Mutations in a minibinder designed against a bacterial glycogen/starch/alpha-glucan phosphorylase

The binder covered a helical surface of the phosphorylase, where leucine, isoleucine and methionine side chains lay among polar and charged ones. It was a 65-residue protein with a helix and four strands. All structures and changes in binding described here came from a computational model that evaluated predicted interfaces, and none was measured.

Target sequence: MESIKAHNKRKLARHLKEHQGVEINSNSIFDIQIKRLHEYKRQQMNALYVIHKYLDIKAGNIPARPITIFFGGKAAPAYTIAQDIIHLILCMSEVIANDPAVAPHLQVVMVENYNVTAASFLIP

Starting binder sequence: QIRFEADLEEIKKNFRFLRRLSHRGIVLDFWEREKGGRKTLVVTMRREGQPEPTRVFEMPLDNQQ

Computed backbone of the complex, before any changes:
Amino acid sequence: MESIKAHNKRKLARHLKEHQGVEINSNSIFDIQIKRLHEYKRQQMNALYVIHKYLDIKAGNIPARPITIFFGGKAAPAYTIAQDIIHLILCMSEVIANDPAVAPHLQVVMVENYNVTAASFLIP
Amino acid sequence: QIRFEADLEEIKKNFRFLRRLSHRGIVLDFWEREKGGRKTLVVTMRREGQPEPTRVFEMPLDNQQ
């Protein structure tokens, strides 16, 4: 674990439970995708990344360790495409959580106030 | 690779349906095409009760970004 120490992972898990009501596995691999959500191309790639991981697991390609993917929840309000991409990510988050074949191996979390969260738990 | 206008008839003709996921009034259909050893995934997003997709996402499975 070279990017986040177990201490910081437990702090992030506690923060999300306390402020968003989200339970995460702090022993999973944390995959941070909270970069430049304002860029259209990045937002599309983030959604496709989630879908790709989901389909891999459905195809039987189970990761050796569970993965938790973190996204920031803000898009420019004027861009309906960006809003649709965020909606797709949120749909996948719920679908994954409710699929017993996938949920033990993959979780997608939309982090509120991601700039503050990144400063507290994640290094830019 | 987001396409606006739904090419639903082209998708149905050229892609194999994989699965449907529904959540909060949104329907996602997953489609796949294999051509020349390359796989392409298409995801159509539509509102429940409306036949035309509002978004079409296309992803080549051989090229992960």
């Amino acid at each position: 674990m070279e990017s986040i120490k177990a201490h910081n992972k437990r702090k992030l898990a506690r923060h999300l439970k306390e402020h968003q009501g989200v339970e995460i596995n702090s022993n999973s691999i944390f995959d941070i995708q909270i970069k430049r959500l304002h860029e259209y191309k990045r937002q599309q790639m983030n959604a496709l990344y989630v879908i790709h991981k989901y389909l891999d697991i459905k195809a039987g390609n189970i990761p050796a360790r569970p993965i938790t993917i973190f996204f920031g929840g803000k898009a420019a309000p004027a861009y309906t495409i960006a809003q649709d991409i965020i909606h797709l990510i949120l749909c996948m988050s719920e679908v994954i959580a409710n699929d017993p074949a996938v949920a033990p191996h993959l979780q997608v979390v939309m982090v509120e106030n991601y700039n503050v969260t990144a400063a507290s738990f994640l290094i830019p | 690779q987001i396409r606006f206008e739904a090419d639903l008839e082209e998708i149905k003709k050229n892609f194999r349906f994989l699965r449907r996921l529904s959540h909060r009034g949104i329907v996602l259909d997953f489609w796949e095409r294999e051509k020349g050893g390359r796989k392409t995934l298409v995801v159509t997003m539509r509102r429940e009760g409306q036949p035309e997709p509002t978004r079409v996402f296309e992803m080549p499975l051989d090229n992960q970004q």

In the starting model, binder L21, L28, F30, L41, M45, F57 and M59 lay across target L48, I51, L55, L88, M92 and V95, while binder R55 formed a salt bridge with target D84. Each trial mutated the running best, initially this design, and was compared with it.

Trial 1 combined F4N, R19H and F57Y, and binding was expected to decrease relative to the running best. In the parent, binder F4 on the helix touched target I81, R19 on strand 1 lay near the like-charged target K58, and F57 on strand 4 rested on target L88. The variant could not be placed reliably. Adding polar groups at two hydrophobic contacts may have been costly, but the three effects could not be separated.

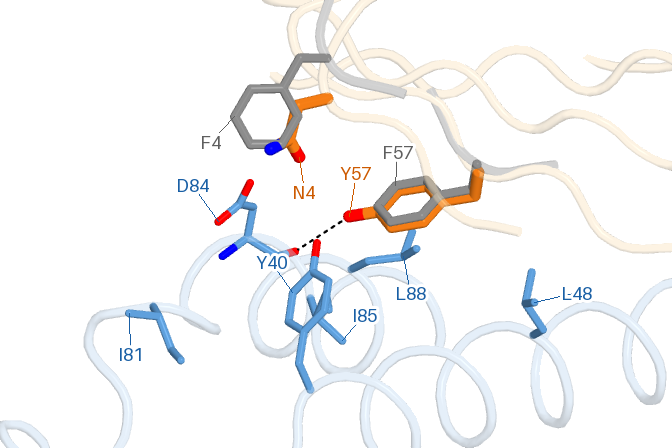
F57Y and F4N are shown with target residues including I81 and L88, with old side chains in gray, new ones in orange and target residues in blue. Each close-up shows one of several predicted models, with close polar atoms joined by dashes; the text follows the consensus of the predictions, so the two can differ.

In trial 2, the I2E, R19V, I26L and M45I variant was also predicted to bind more weakly than the running best. Binder I2 had touched target Q44, I26 on strand 2 had met target H87, and M45 on strand 3 had reached target D84 and L88. Valine removed the positive charge near target K58, yet no dependable binding geometry emerged, leaving the cause unresolved.

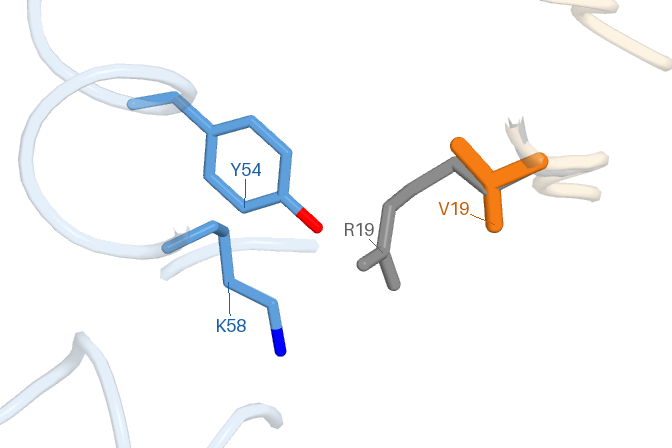
R19V is shown near target Y54 and K58, with the variant laid onto the earlier design's pose.

Trial 3 introduced F4M, L21F and M59N, which left the predicted interaction essentially alone. Binder M4 still touched target I81, and N59, in a loop, still met target L48. On strand 1, F21 kept target V95 but exchanged M92 for Y54. Retained and exchanged contacts appeared to balance, and the starting design remained the running best.

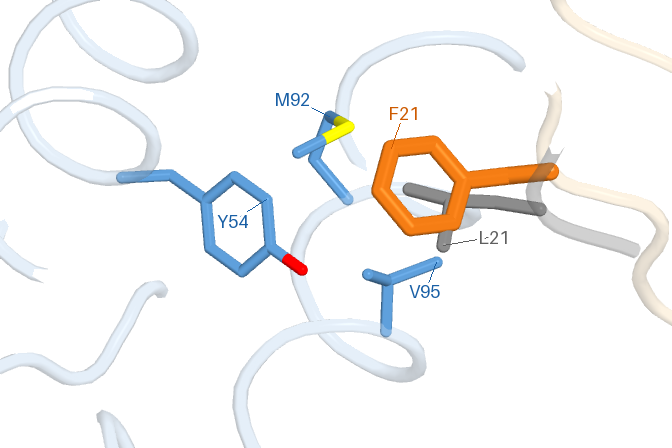
L21F is shown with target Y54, M92 and V95.

With R19E, F30L and Q64N in place in trial 4, predicted binding rose. Glutamate removed the like-charge pairing with target K58 and lay against target Y54, forming a hydrogen bond to it. On strand 2, the smaller L30 kept target I51 and L55 but released M92, while N64 in the tail remained unengaged. Binder V43 also gained target L48, and binder M45 gained target H87. The charge reversal was a plausible contributor, although it was not isolated. All three mutations were carried forward.

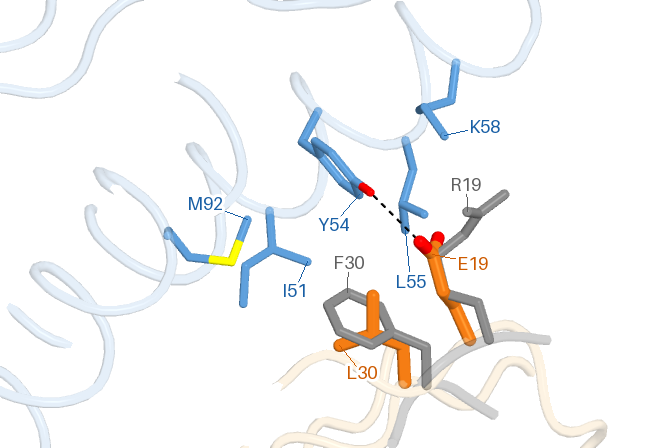
F30L and R19E are shown with target I51, Y54, L55, K58 and M92.

Once N63D was made in trial 5, binding was expected to stay level with the running best. Neither the amide nor the acid at this tail position had a persistent partner on the target, and the mutation was not kept.

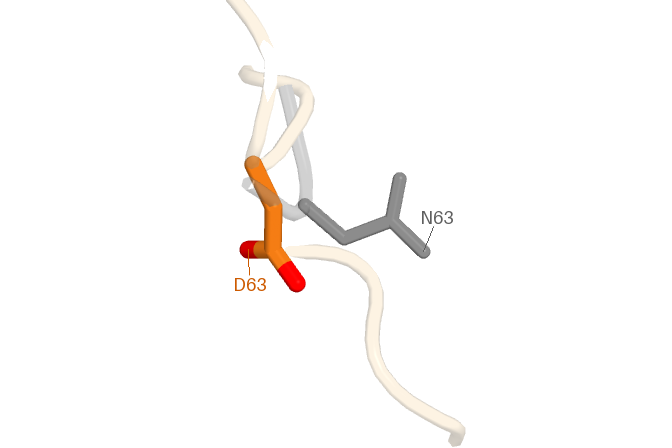
N63D is shown, with no target residue close enough to be drawn.

In trial 6, the D62N variant was predicted to bind on par with the running best. This neighbouring position was likewise unengaged before and after, so removing its charge presumably mattered little. The running best was unchanged.

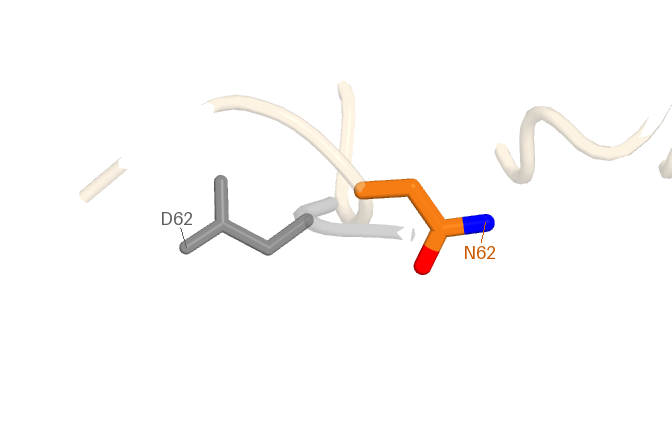
D62N is shown without target residues, none being near enough to draw.

Trial 7 brought together E19L, L21W, I26M and V43P, which greatly weakened the predicted interaction. Binder E19 had hydrogen-bonded to target Y54, L21 had touched target Y54, M92 and V95, I26 had met target H87, and V43 had rested on target L48 and I51. The model found no convincing complex. Proline lacks a backbone amide hydrogen and may have disrupted strand 3, and tryptophan may have been too bulky, but neither was tested alone.

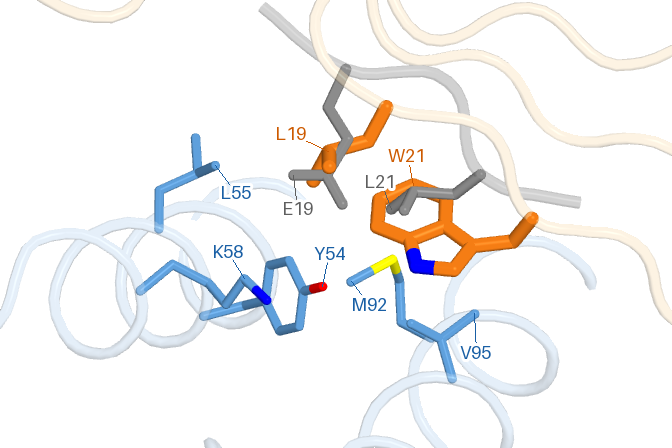
L21W and E19L are shown with target Y54, L55, K58, M92 and V95.

With S22I in place in trial 8, computed binding stayed level. The serine on strand 1 had only grazed target V95, and isoleucine made no lasting contact. Its added hydrophobic surface apparently went unused, and it was not retained.

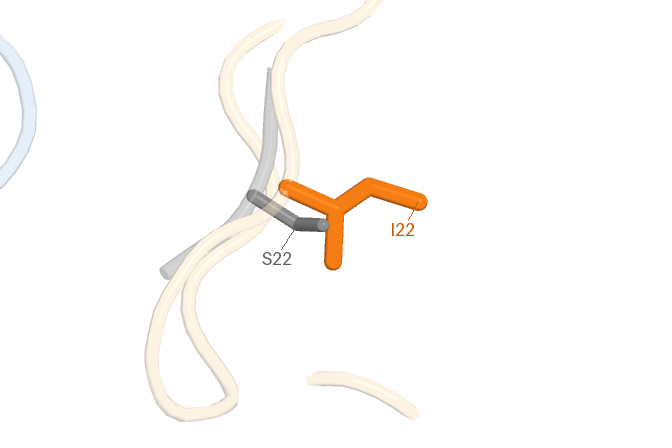
S22I is shown, with no target residue within drawing range.

Once E19A, R55A and E58N were introduced in trial 9, binding was expected to decrease. Binder A19 no longer engaged target Y54. On strand 4, R55 had hydrogen-bonded to target T80, lain against I81 and formed the salt bridge with D84, whereas alanine merely touched D84. Position 58 brushed target L48 in both forms, and binder L41 lost target I51. The loss of polar interactions at both ends of the site probably explained the decline.

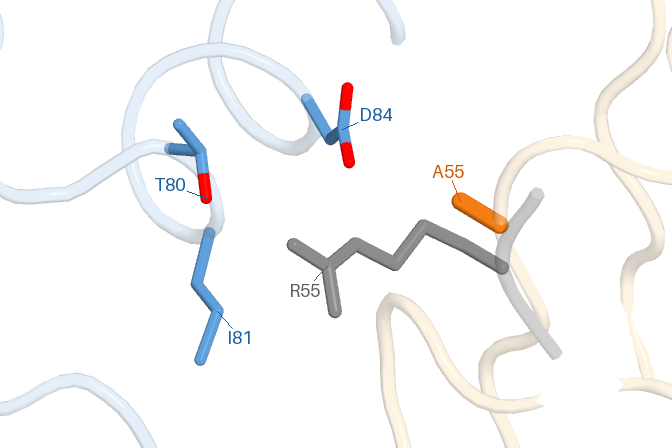
R55A is shown with target T80, I81 and D84.

In trial 10, the I2S, E19V, H23Y and M59T variant was predicted to bind about as well as the running best. Binder S2 lost target Q44, V19 and L21 both lost target Y54, and T59 kept target L48 but released target M45. In exchange, Y23 on strand 1 added target L90 to the histidine's contacts with C91 and E94, and binder L18 gained target L55. The E19 hydrogen bond thus seemed replaceable, pointing tentatively to R55A as the greater cost in trial 9. None of these mutations was kept.

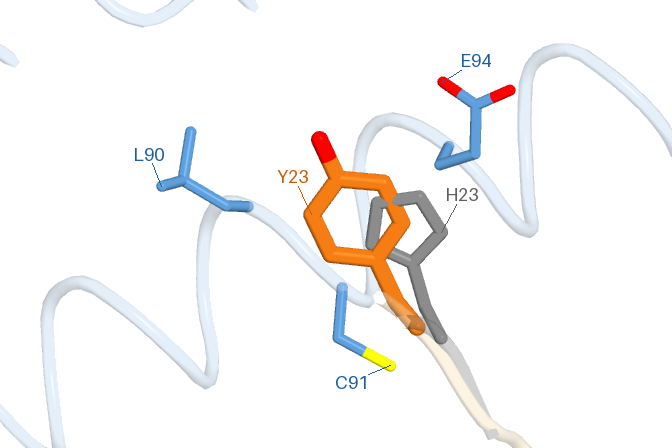
H23Y is shown with target L90, C91 and E94.

Trial 11 made R47E, which left the predicted interaction much as it was. Neither side chain at this strand 3 position held a contact with the target, which probably explained why even a charge reversal was tolerated. The arginine stayed.

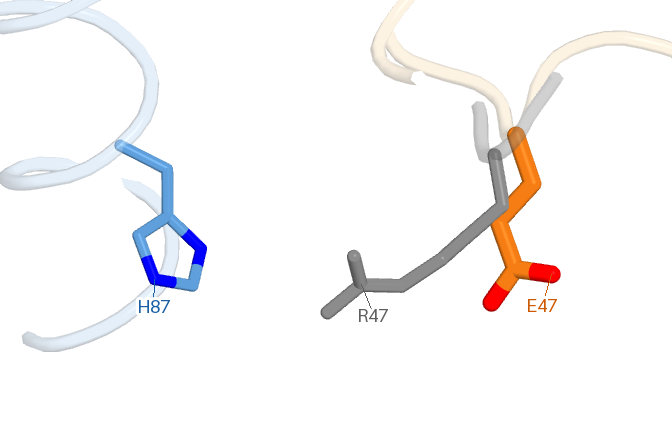
R47E is shown with target H87.

With M59R in place in trial 12, modelled binding stayed level. Arginine preserved the methionine's contacts with target M45 and L48, reached target Y49 and hydrogen-bonded to the backbone of target M45. The cost of partly burying a charge may have offset these additions, and the mutation was not adopted.

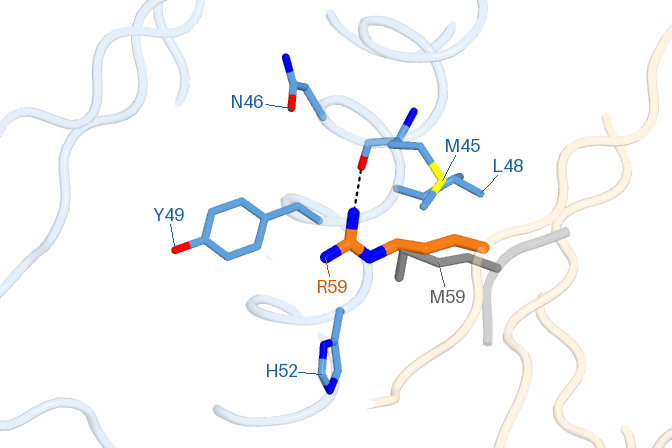
M59R is shown with target M45, N46, L48, Y49 and H52.

Once H23G was made in trial 13, binding was expected to increase. Histidine had lain against target C91 and E94, whereas glycine only skimmed them and V95. Its binder neighbours gained contacts, R24 with target L90 and I26 with target C91. Elsewhere, binder M45, R55 and F57 lost packing against target L88, D84 and I85, respectively. Removing the side chain may have let the adjoining loop settle against the target helix, although the contacts alone did not clearly explain the gain. This variant became the running best.

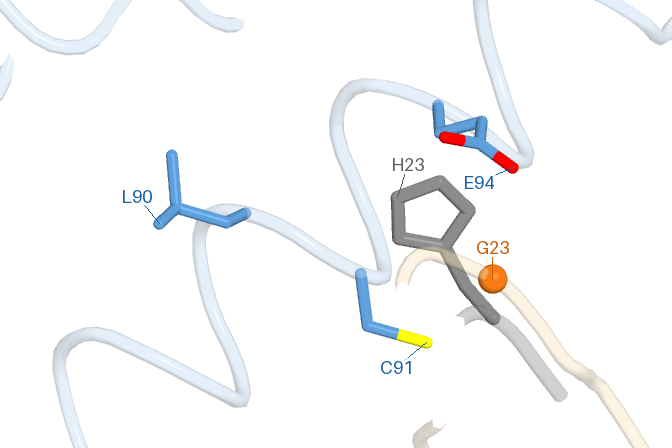
H23G is shown with target L90, C91 and E94.

In trial 14, the L18S, L28E and L30N variant was predicted to bind far more weakly than the running best. Binder L18 had been marginal to target L55, but on strand 2, L28 had covered target L88, C91 and M92, and L30 had covered target I51 and L55. No trustworthy arrangement was obtained. Placing a carboxylate and an amide against this nonpolar patch probably carried a heavy desolvation cost, though individual effects were unknown.

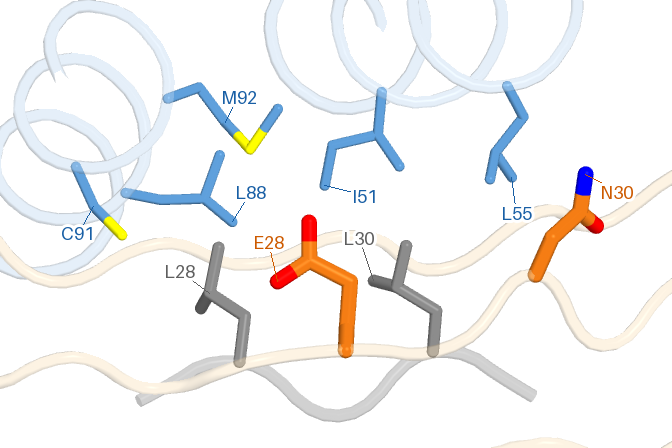
L28E and L30N are shown with target I51, L55, L88, C91 and M92, with the variant laid onto the earlier design's pose.

Trial 15 made R24K, which left the predicted interaction about the same. In this loop, lysine kept the arginine's contacts with target L90 and E94, and added target C91 and a backbone hydrogen bond to E94. Either long, basic side chain seemed to suit the spot, and the running best was unchanged.

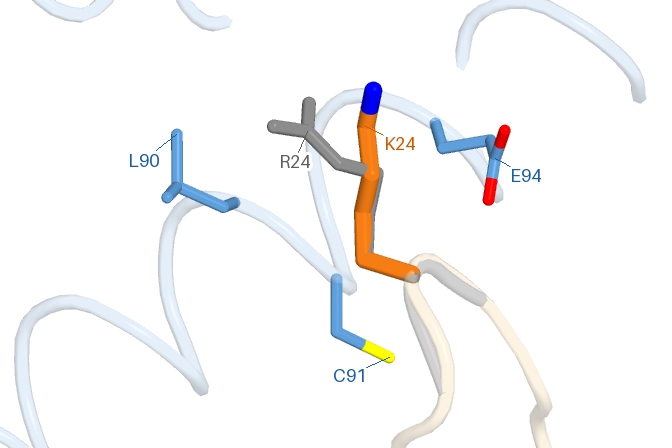
R24K is shown with target L90, C91 and E94.

With I2E, R24K, L41K and D62N in place in trial 16, predicted binding rose. Position 2 was unengaged before and after, K24 repeated its contacts from trial 15, and K41 on strand 3 gave up target I51. Binder N62 now touched target H52, M59 shifted from target M45 to I51 and H52, and F57 regained target I85. Binder E19 lost packing on target Y54 but kept its hydrogen bond, and V43 lost target L48. R24K and D62N had each been neutral alone, so the gain may have come from the other mutations or from the combination. All four were kept.

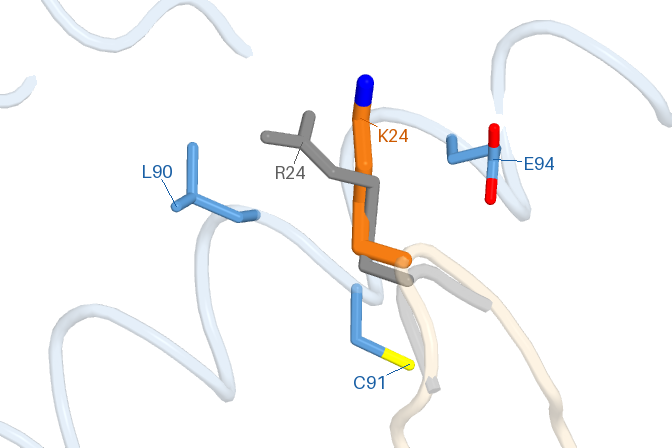
R24K, from the combined variant, is shown with target L90, C91 and E94.

This variant was the best overall, with a confidently modelled interface and far stronger predicted binding than the start. It carried I2E, R19E, H23G, R24K, F30L, L41K, D62N and Q64N.

Final binder sequence: QERFEADLEEIKKNFRFLERLSGKGIVLDLWEREKGGRKTKVVTMRREGQPEPTRVFEMPLNNNQ

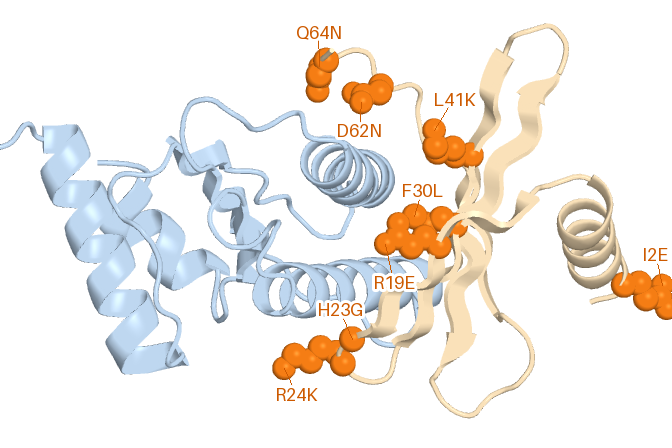
The whole final complex is shown, with the target in pale blue, the binder in pale orange and side chains that differ from the start as orange spheres.

Overall, the predictions favored a nonpolar centre, with binder L21, L28, L30, V43 and F57 covering target L48, I51, L55, I85, L88, M92 and V95, flanked by binder I26 and M45 at target H87 and binder P60 at target Y49 and H52. At the edges, they favored arginine at binder position 55 against target T80 and D84, glycine at 23 followed by a long basic residue near target L90 and E94, and, less certainly, glutamate at 19 near target Y54 and K58. Single changes at binder positions 22, 47, 59 and 63 made little difference. The changes to avoid, each seen only in combination, were polar residues at binder positions 28 and 30, proline in strand 3, tryptophan at 21 and truncation of R55.